Side-chain changes in a nanobody against an Mrr domain protein

The target is a type IV restriction endonuclease Mrr domain-containing protein from Methanosarcinales, possibly a single domain of it.

Target sequence: MYNTKLEKYLKDNIEFDLVGTDDNTAYIFEIKWRNKKTSYKDINNLVQKISNSEFRTQKKRVIFISKSGYTQSALESAGQHEVELLNRHMKKVTIQDS

Starting nanobody sequence: QVQLVESGGSLVQPGGSLRLSCAASGRIGSNYEMGWFRQAPGKEREFVAAINLFVGNTNYADSAKGRFTLSRDNTKNTVYLQMNSLKPDDTAVYYCAAWRLLTSSLSAEDADYWGQGTQVTVSS

Co-folded model of the target and the binder:
Amino acid sequence: MYNTKLEKYLKDNIEFDLVGTDDNTAYIFEIKWRNKKTSYKDINNLVQKISNSEFRTQKKRVIFISKSGYTQSALESAGQHEVELLNRHMKKVTIQDS
Amino acid sequence: QVQLVESGGSLVQPGGSLRLSCAASGRIGSNYEMGWFRQAPGKEREFVAAINLFVGNTNYADSAKGRFTLSRDNTKNTVYLQMNSLKPDDTAVYYCAAWRLLTSSLSAEDADYWGQGTQVTVSS
Repeated sequence: MYNTKLEKYLKDNIEFDLVGTDDNTAYIFEIKWRNKKTSYKDINNLVQKISNSEFRTQKKRVIFISKSGYTQSALESAGQHEVELLNRHMKKVTIQDS
Repeated sequence: QVQLVESGGSLVQPGGSLRLSCAASGRIGSNYEMGWFRQAPGKEREFVAAINLFVGNTNYADSAKGRFTLSRDNTKNTVYLQMNSLKPDDTAVYYCAAWRLLTSSLSAEDADYWGQGTQVTVSS
């Protein structure tokens, strides 16, 4: 649980579902609350949005929340980019061994 | 393990141009920014420029805008700093640096990798 007020962010046509700041670190959340798994394209879109935003140059943590989970390629993309992944219960999701 | 290796530092006259290179040995993927800091005698290390390896956009310090261009070679793990209209105030050791995209700021403190530095001297 984060100790900061989280608010929707919209600036310069870039939108994030929730953003807050704690101890000079920006916390940036993207939430997909739908009956479809989050794909690698969703993860890469978030990375692209952050790279084009004011948060590019700041200390930050990037968190994705998905109601219906993640495809394997999404897990791989998030691991490579260090995007934290949460499920609908706010529990961390990691790459599973086969 | 990643090593950053700078090259191209030299003595040049005011108004001259110089191209610095930084080659990454090992796996620097698209989840990094690469760029340059410089340190003049008696001064703190200062940010010069960075390029985002995921989207390819650049960020320049005010002192570099309009005179320096940072670019990358997509077929190599190499970035280039083209420096034009050089002034004596540009004299410094130039350090290549790399940062993780989403967990770091572009500060010297947050850099994951540093090169050894290459000397640029602008003098008549």

The target site spans helical residues between Asn44 and Thr57, the helical pair Gln80 and His81, strand residues Lys60 and Val62, and loop residues Gln58, Lys59, Glu82 and Val83. Numbering runs sequentially along each chain and follows no antibody scheme.

Nothing here is measured: the structures are computed, and each change's effect is inferred from the predicted interface. Every mutant alters the nanobody and is compared with the incumbent, the best design so far, which at first is the starting sequence.

What happens with Ala50Pro + Ser104Asn?

Prediction: The mutant underperforms by a wide margin in silico. In the incumbent, CDR2 Ala50 only grazes target Arg56, while CDR3 Ser104 hydrogen-bonds through its backbone to target Lys60. The mutant cannot be placed reliably on the target, so its contacts are unknown. Proline may distort the backbone, but either change could be responsible.

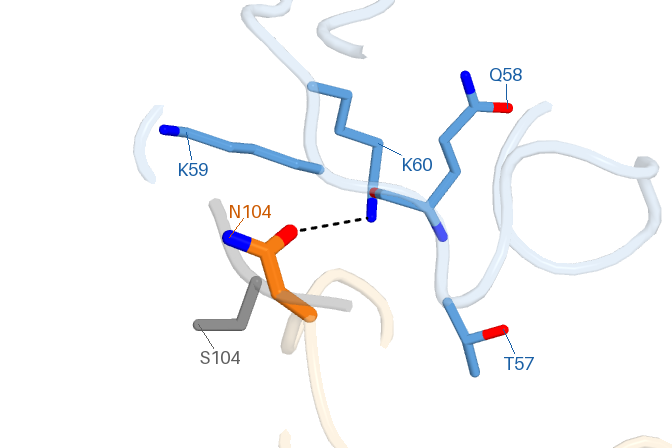
Ser104Asn near target Thr57, Gln58, Lys59 and Lys60, with the old side chain gray, the new one orange and target residues blue. Each close-up shows one of several predicted models, with close polar atoms joined by dashes; some don't hold up in repeat predictions, and the text doesn't count them.

How does Leu101Pro, in CDR3, fare?

Prediction: It greatly underperforms the incumbent in silico. The backbone of binder Leu101 hydrogen-bonds to target Lys60, and with proline no dependable complex emerges. Proline lacks an amide hydrogen and restricts backbone angles, so it may prevent the loop shape that this bond needs.

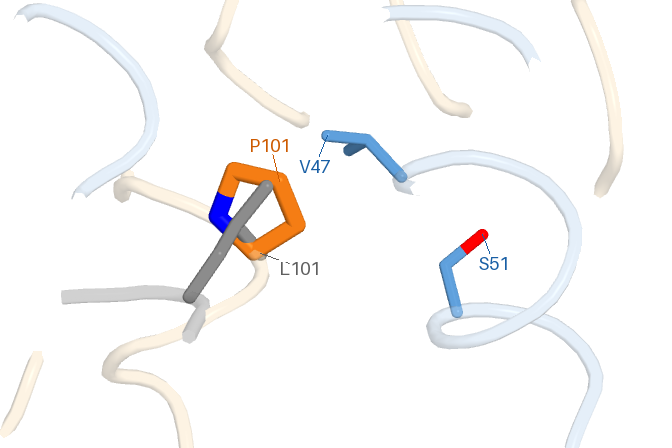
Leu101Pro beside target Val47 and Ser51.

What does Asn57Thr do in CDR2?

Prediction: In silico, it underperforms heavily. Binder Asn57 hydrogen-bonds to the target's Ser51 backbone, Asn52 and Arg56, and its own backbone also bonds to Arg56. The mutant's position on the target is uncertain. Threonine is polar too, but it is shorter and probably cannot reproduce a network built around an amide.

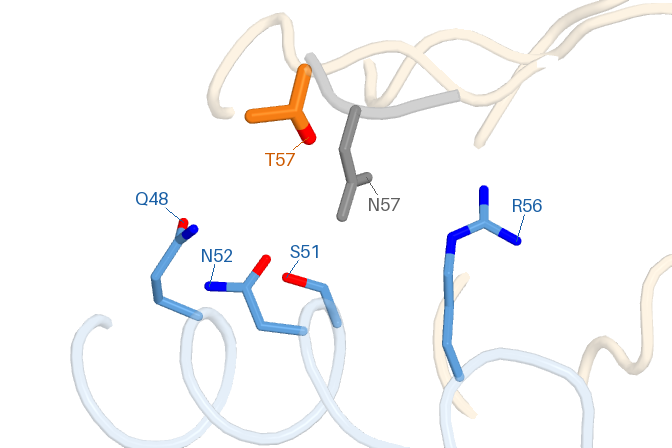
Asn57Thr with target Gln48, Ser51, Asn52 and Arg56.

How does Phe54Leu + Ser104Asp compare?

Prediction: This pair underperforms severely in silico. The ring of binder Phe54, in CDR2, rests against target Asn44, Val47, Gln48 and His81, and binder Ser104 makes its backbone bond to target Lys60. No trustworthy arrangement is found for the mutant. Loss of the ring or the added negative charge could be the cause, and the two cannot be separated.

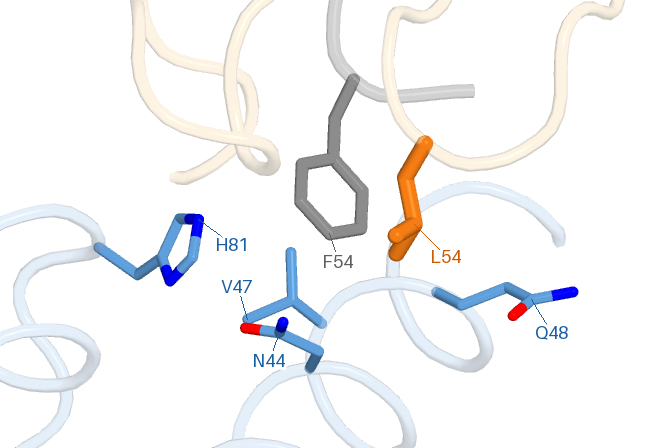
Phe54Leu among target Asn44, Val47, Gln48 and His81.

What follows from Leu102Gly in CDR3?

Prediction: The incumbent far outperforms it in silico. Binder Leu102 lies against target Ile50 and Val62, a hydrophobic patch between helix and strand. Glycine removes the side chain and loosens the backbone, and the mutant has no clear binding geometry. The patch seems to need a nonpolar partner.

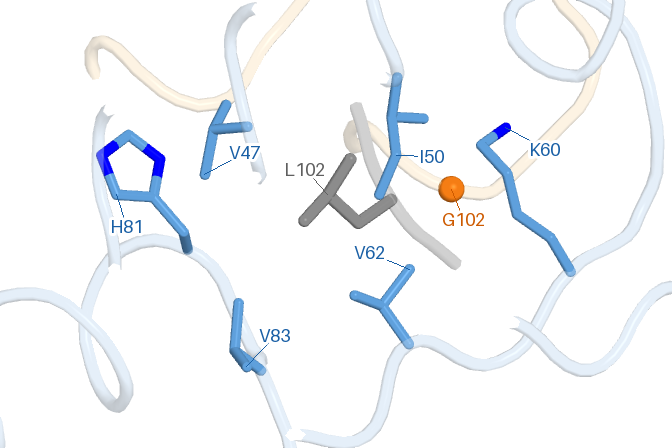
Leu102Gly overlaid on the incumbent's pose, with target Val47, Ile50, Lys60, Val62, His81 and Val83.

Where does Thr58Trp + Ser105Lys stand?

Prediction: It underperforms sharply in silico. In the incumbent, the backbone of CDR2 Thr58 bonds to target Arg56, and CDR3 Ser105 sits against target Gln58 and Lys59. The mutant's contacts cannot be assigned with confidence. Tryptophan may be too bulky, or the new lysine may be repelled by target Lys59.

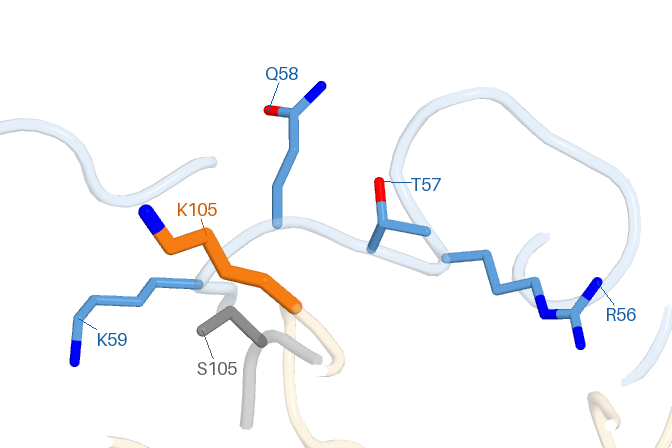
Ser105Lys overlaid on the incumbent's pose, near target Arg56, Thr57, Gln58 and Lys59.

What about Ser105Pro?

Prediction: The mutant underperforms by a long way in silico. Binder Ser105 fits against the target loop at Gln58 and Lys59, whereas the proline version finds no convincing placement. Since this change is made alone, it suggests that CDR3 needs serine's backbone freedom or its small polar side chain here.

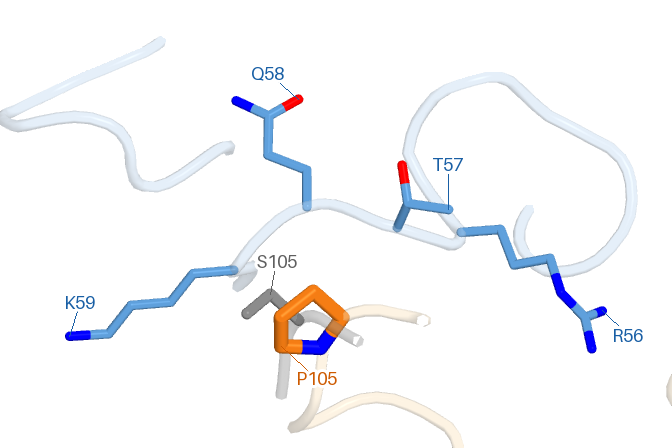
Ser105Pro alongside target Arg56, Thr57, Gln58 and Lys59.

How does Arg100Trp + Leu102Arg perform?

Prediction: In silico, this CDR3 mutant greatly underperforms. Binder Arg100 forms a salt bridge with target Glu82, and binder Leu102 covers target Ile50 and Val62. Tryptophan cannot make that bridge, and arginine brings charge to a position facing nonpolar residues. Both are plausible costs, though no reliable mutant complex is available to show them.

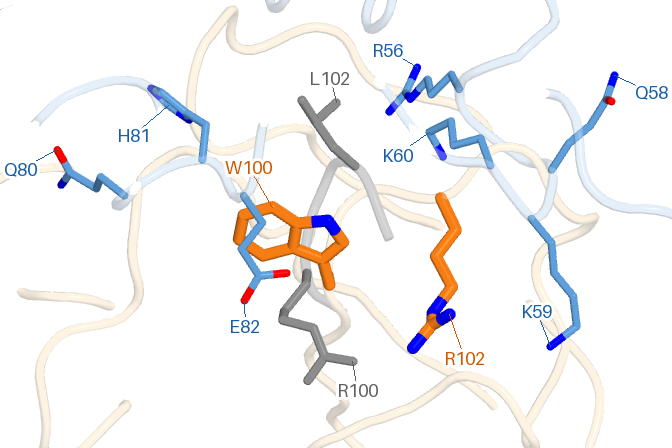
Arg100Trp + Leu102Arg overlaid on the incumbent's pose, with target residues including Lys60, His81 and Glu82.

What is the effect of Asn52Ser + Thr103Val?

Prediction: The mutant outperforms the incumbent in silico, and both changes are carried forward. In CDR2, binder Asn52 hydrogen-bonds to target Ser51, while its serine replacement only brushes target Arg56. In CDR3, valine keeps threonine's contact with target Glu82 but gives up the hydrogen bond.

Elsewhere, binder Ser30 gains a hydrogen bond to target Gln80, binder Asn57 gains one to target Ser51, and binder Leu101 settles against that same serine. Binder Phe54 loses touch with target Gln48, and the salt bridge from binder Asp110 to target Lys59 disappears. The benefit may come from this wider readjustment, and neither change can be credited alone.

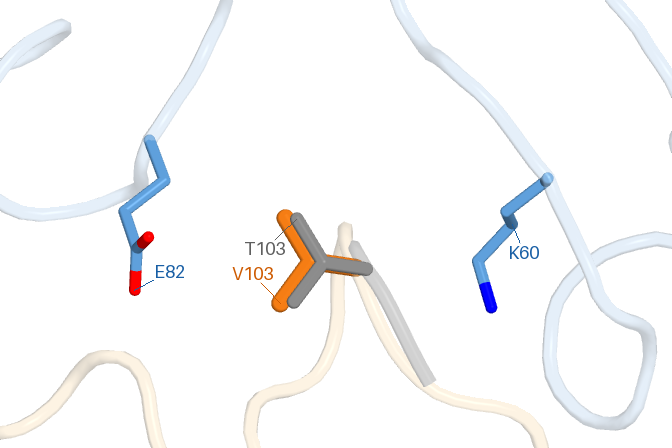
Thr103Val next to target Lys60 and Glu82.

How does Ser105Pro + Leu106Ser fare against the new incumbent?

Prediction: It underperforms heavily in silico. In the incumbent's CDR3, Ser105 touches target Gln58, while Leu106 leans on target Thr57 and shares a backbone-to-backbone hydrogen bond with it. How the mutant would sit is unresolved. Proline alone is costly at this position in the starting design, so the role of the lost leucine stays open.

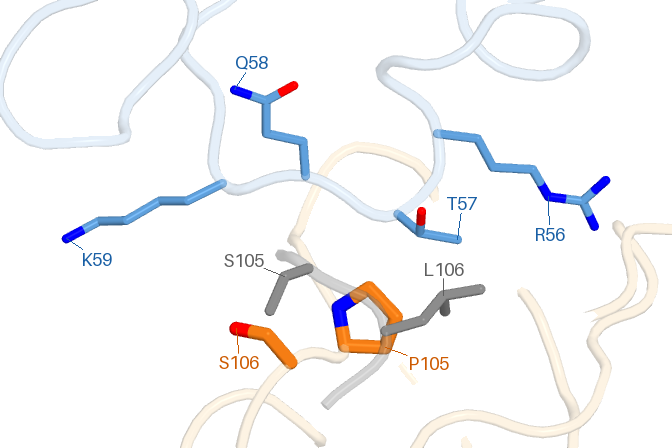
Ser105Pro + Leu106Ser by target Arg56, Thr57, Gln58 and Lys59.

What results from Arg100Val + Leu101Gly?

Prediction: The incumbent outperforms this mutant by far in silico. Binder Arg100 pairs with target Glu82, and binder Leu101 touches target Ser51 while bonding through its backbone to target Lys60. The mutant yields no dependable complex. Losing the charge, or trading leucine for a flexible glycine, could each unsettle CDR3.

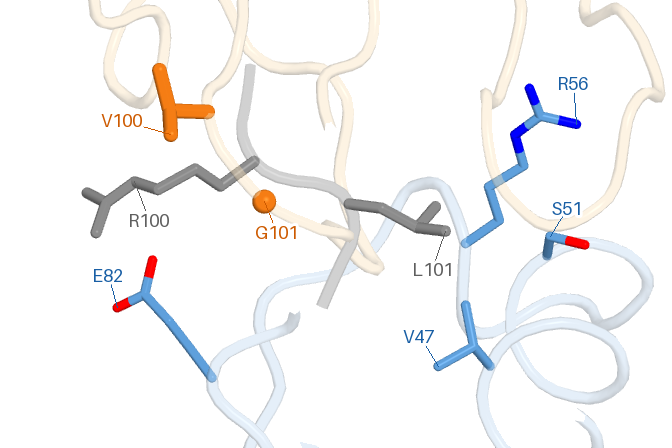
Arg100Val + Leu101Gly overlaid on the incumbent's pose, with target Val47, Ser51, Arg56 and Glu82.

What does Val55Pro do in CDR2?

Prediction: It underperforms severely in silico. Proline meets target Gln48 and Ser51 just as valine does. Farther off, binder Leu102 gains contact with target His81, and binder Leu106 loses its backbone bond to target Thr57. The local contacts do not explain so large a drop, though backbone strain is a possibility.

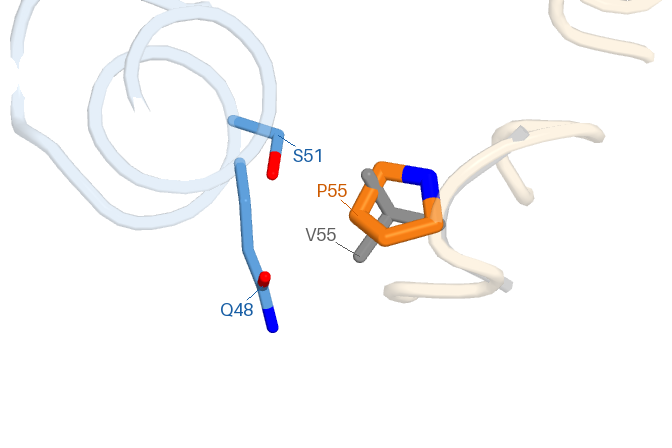
Val55Pro facing target Gln48 and Ser51.

How does Leu102Lys + Ser105Lys compare?

Prediction: In silico, the pair underperforms by a wide margin. In this incumbent, Leu102 contacts target Val47 and Val62, and Ser105 contacts target Gln58. The mutant cannot be positioned with confidence. A charge at binder position 102 probably suits the nonpolar patch poorly, although the other lysine may contribute as well.

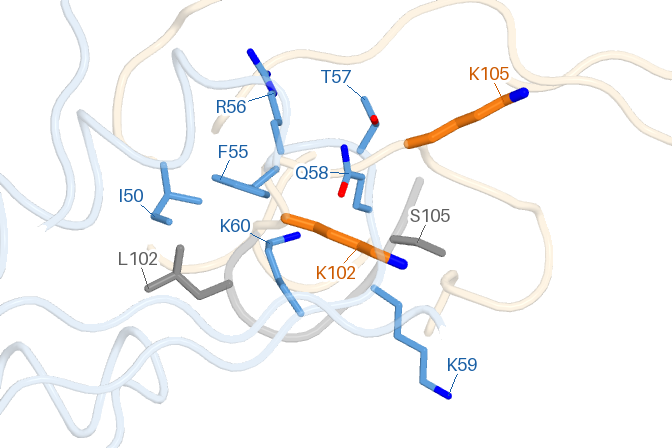
Leu102Lys + Ser105Lys overlaid on the incumbent's pose, with target residues including Ile50, Gln58, Lys59 and Lys60.

What happens with Ser30Gly in CDR1?

Prediction: The mutant underperforms in silico, though not drastically. Binder Ser30 hydrogen-bonds to target Gln80, whereas glycine makes only glancing contact with target Gln80 and His81. The missing bond is the likely cost, perhaps along with extra loop flexibility.

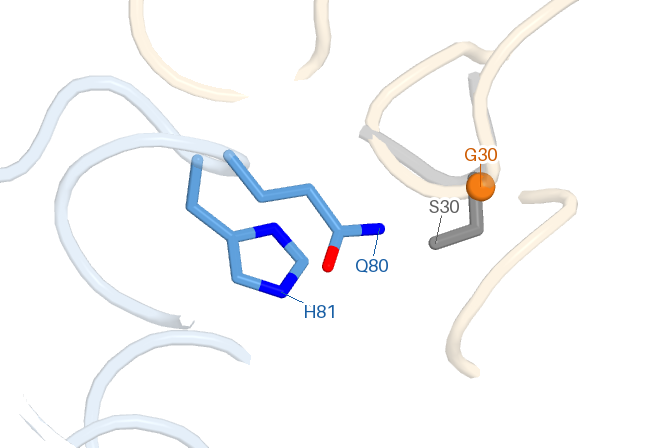
Ser30Gly near target Gln80 and His81.

Where does Phe54Met stand?

Prediction: It greatly underperforms in silico. Binder Phe54 lies against target Asn44, Val47 and His81. Methionine keeps the first two and reaches target Gln48, but loses His81. Hydrogen bonds from binder Asn57 to target Ser51 and from binder Leu106 to target Thr57 also go. A flexible chain seems a poor substitute for the flat ring, which also fits the mutant containing Phe54Leu.

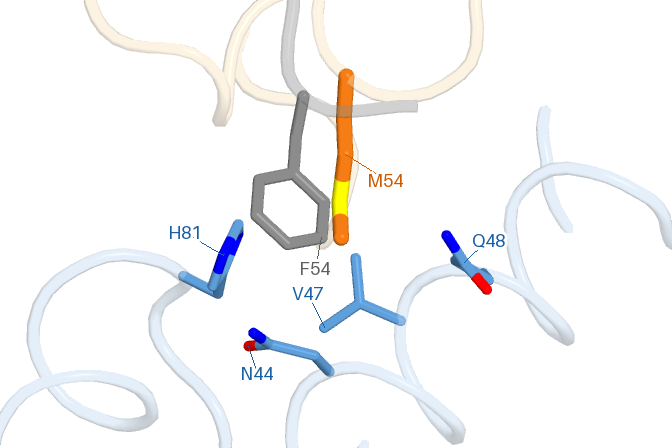
Phe54Met among target Asn44, Val47, Gln48 and His81.

What is the effect of Leu102Ile?

Prediction: This mutant outperforms the incumbent in silico and replaces it. Leucine touches target Val47 and Val62, while isoleucine keeps both and adds target Ile50, His81 and Val83. Binder Arg100 also comes to rest against its salt-bridge partner, target Glu82. Isoleucine is the same size as leucine but branches nearer the backbone, so the gain probably reflects a closer match in shape.

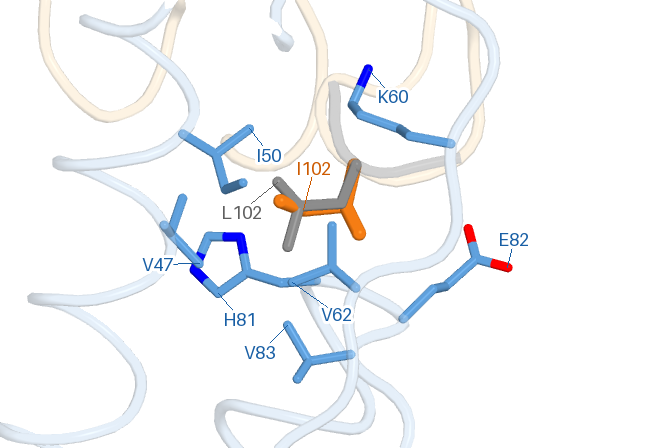
Leu102Ile with target Val47, Ile50, Lys60, Val62, His81, Glu82 and Val83.

The best design overall carries Asn52Ser + Leu102Ile + Thr103Val. It far outperforms the starting nanobody in silico, and its interface is predicted with confidence.

Final nanobody sequence: QVQLVESGGSLVQPGGSLRLSCAASGRIGSNYEMGWFRQAPGKEREFVAAISLFVGNTNYADSAKGRFTLSRDNTKNTVYLQMNSLKPDDTAVYYCAAWRLIVSSLSAEDADYWGQGTQVTVSS

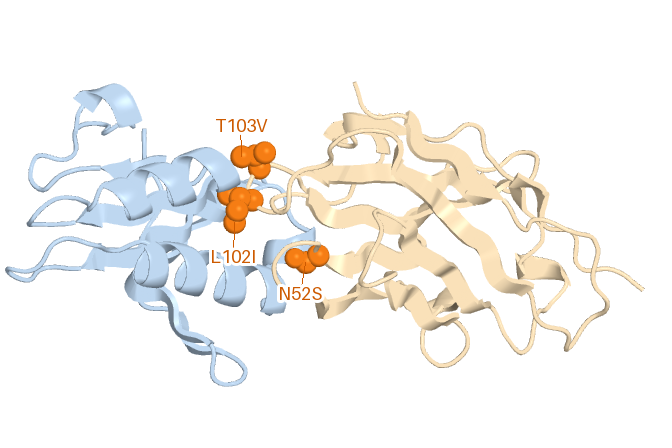
The whole final complex, with the target pale blue, the binder pale orange and side chains that differ from the start as orange spheres.

Against this target, the predictions favor a branched hydrophobic side chain at binder position 102, with isoleucine the best of those tried, to fill the patch around target Val47, Ile50, Val62 and Val83. They also favor an aromatic ring at binder position 54, against target Asn44, Val47 and His81, and asparagine at binder position 57 to hydrogen-bond with target Ser51, Asn52 and Arg56.

Around these, the preferred design keeps binder Ser30 for target Gln80 and binder Arg100 for target Glu82, although the arginine is never changed alone. Binder Ser52 and Val103 are supported only as a pair. The backbones of binder Leu101 and Ser104 hold CDR3 against target Lys60.

The predictions disfavor proline at binder positions 55, 101 and 105, glycine at 30 and 102, methionine at 54 and threonine at 57. Positive charge at binder position 102 or 105 also looks unfavorable, with the caution that this evidence comes only from paired changes.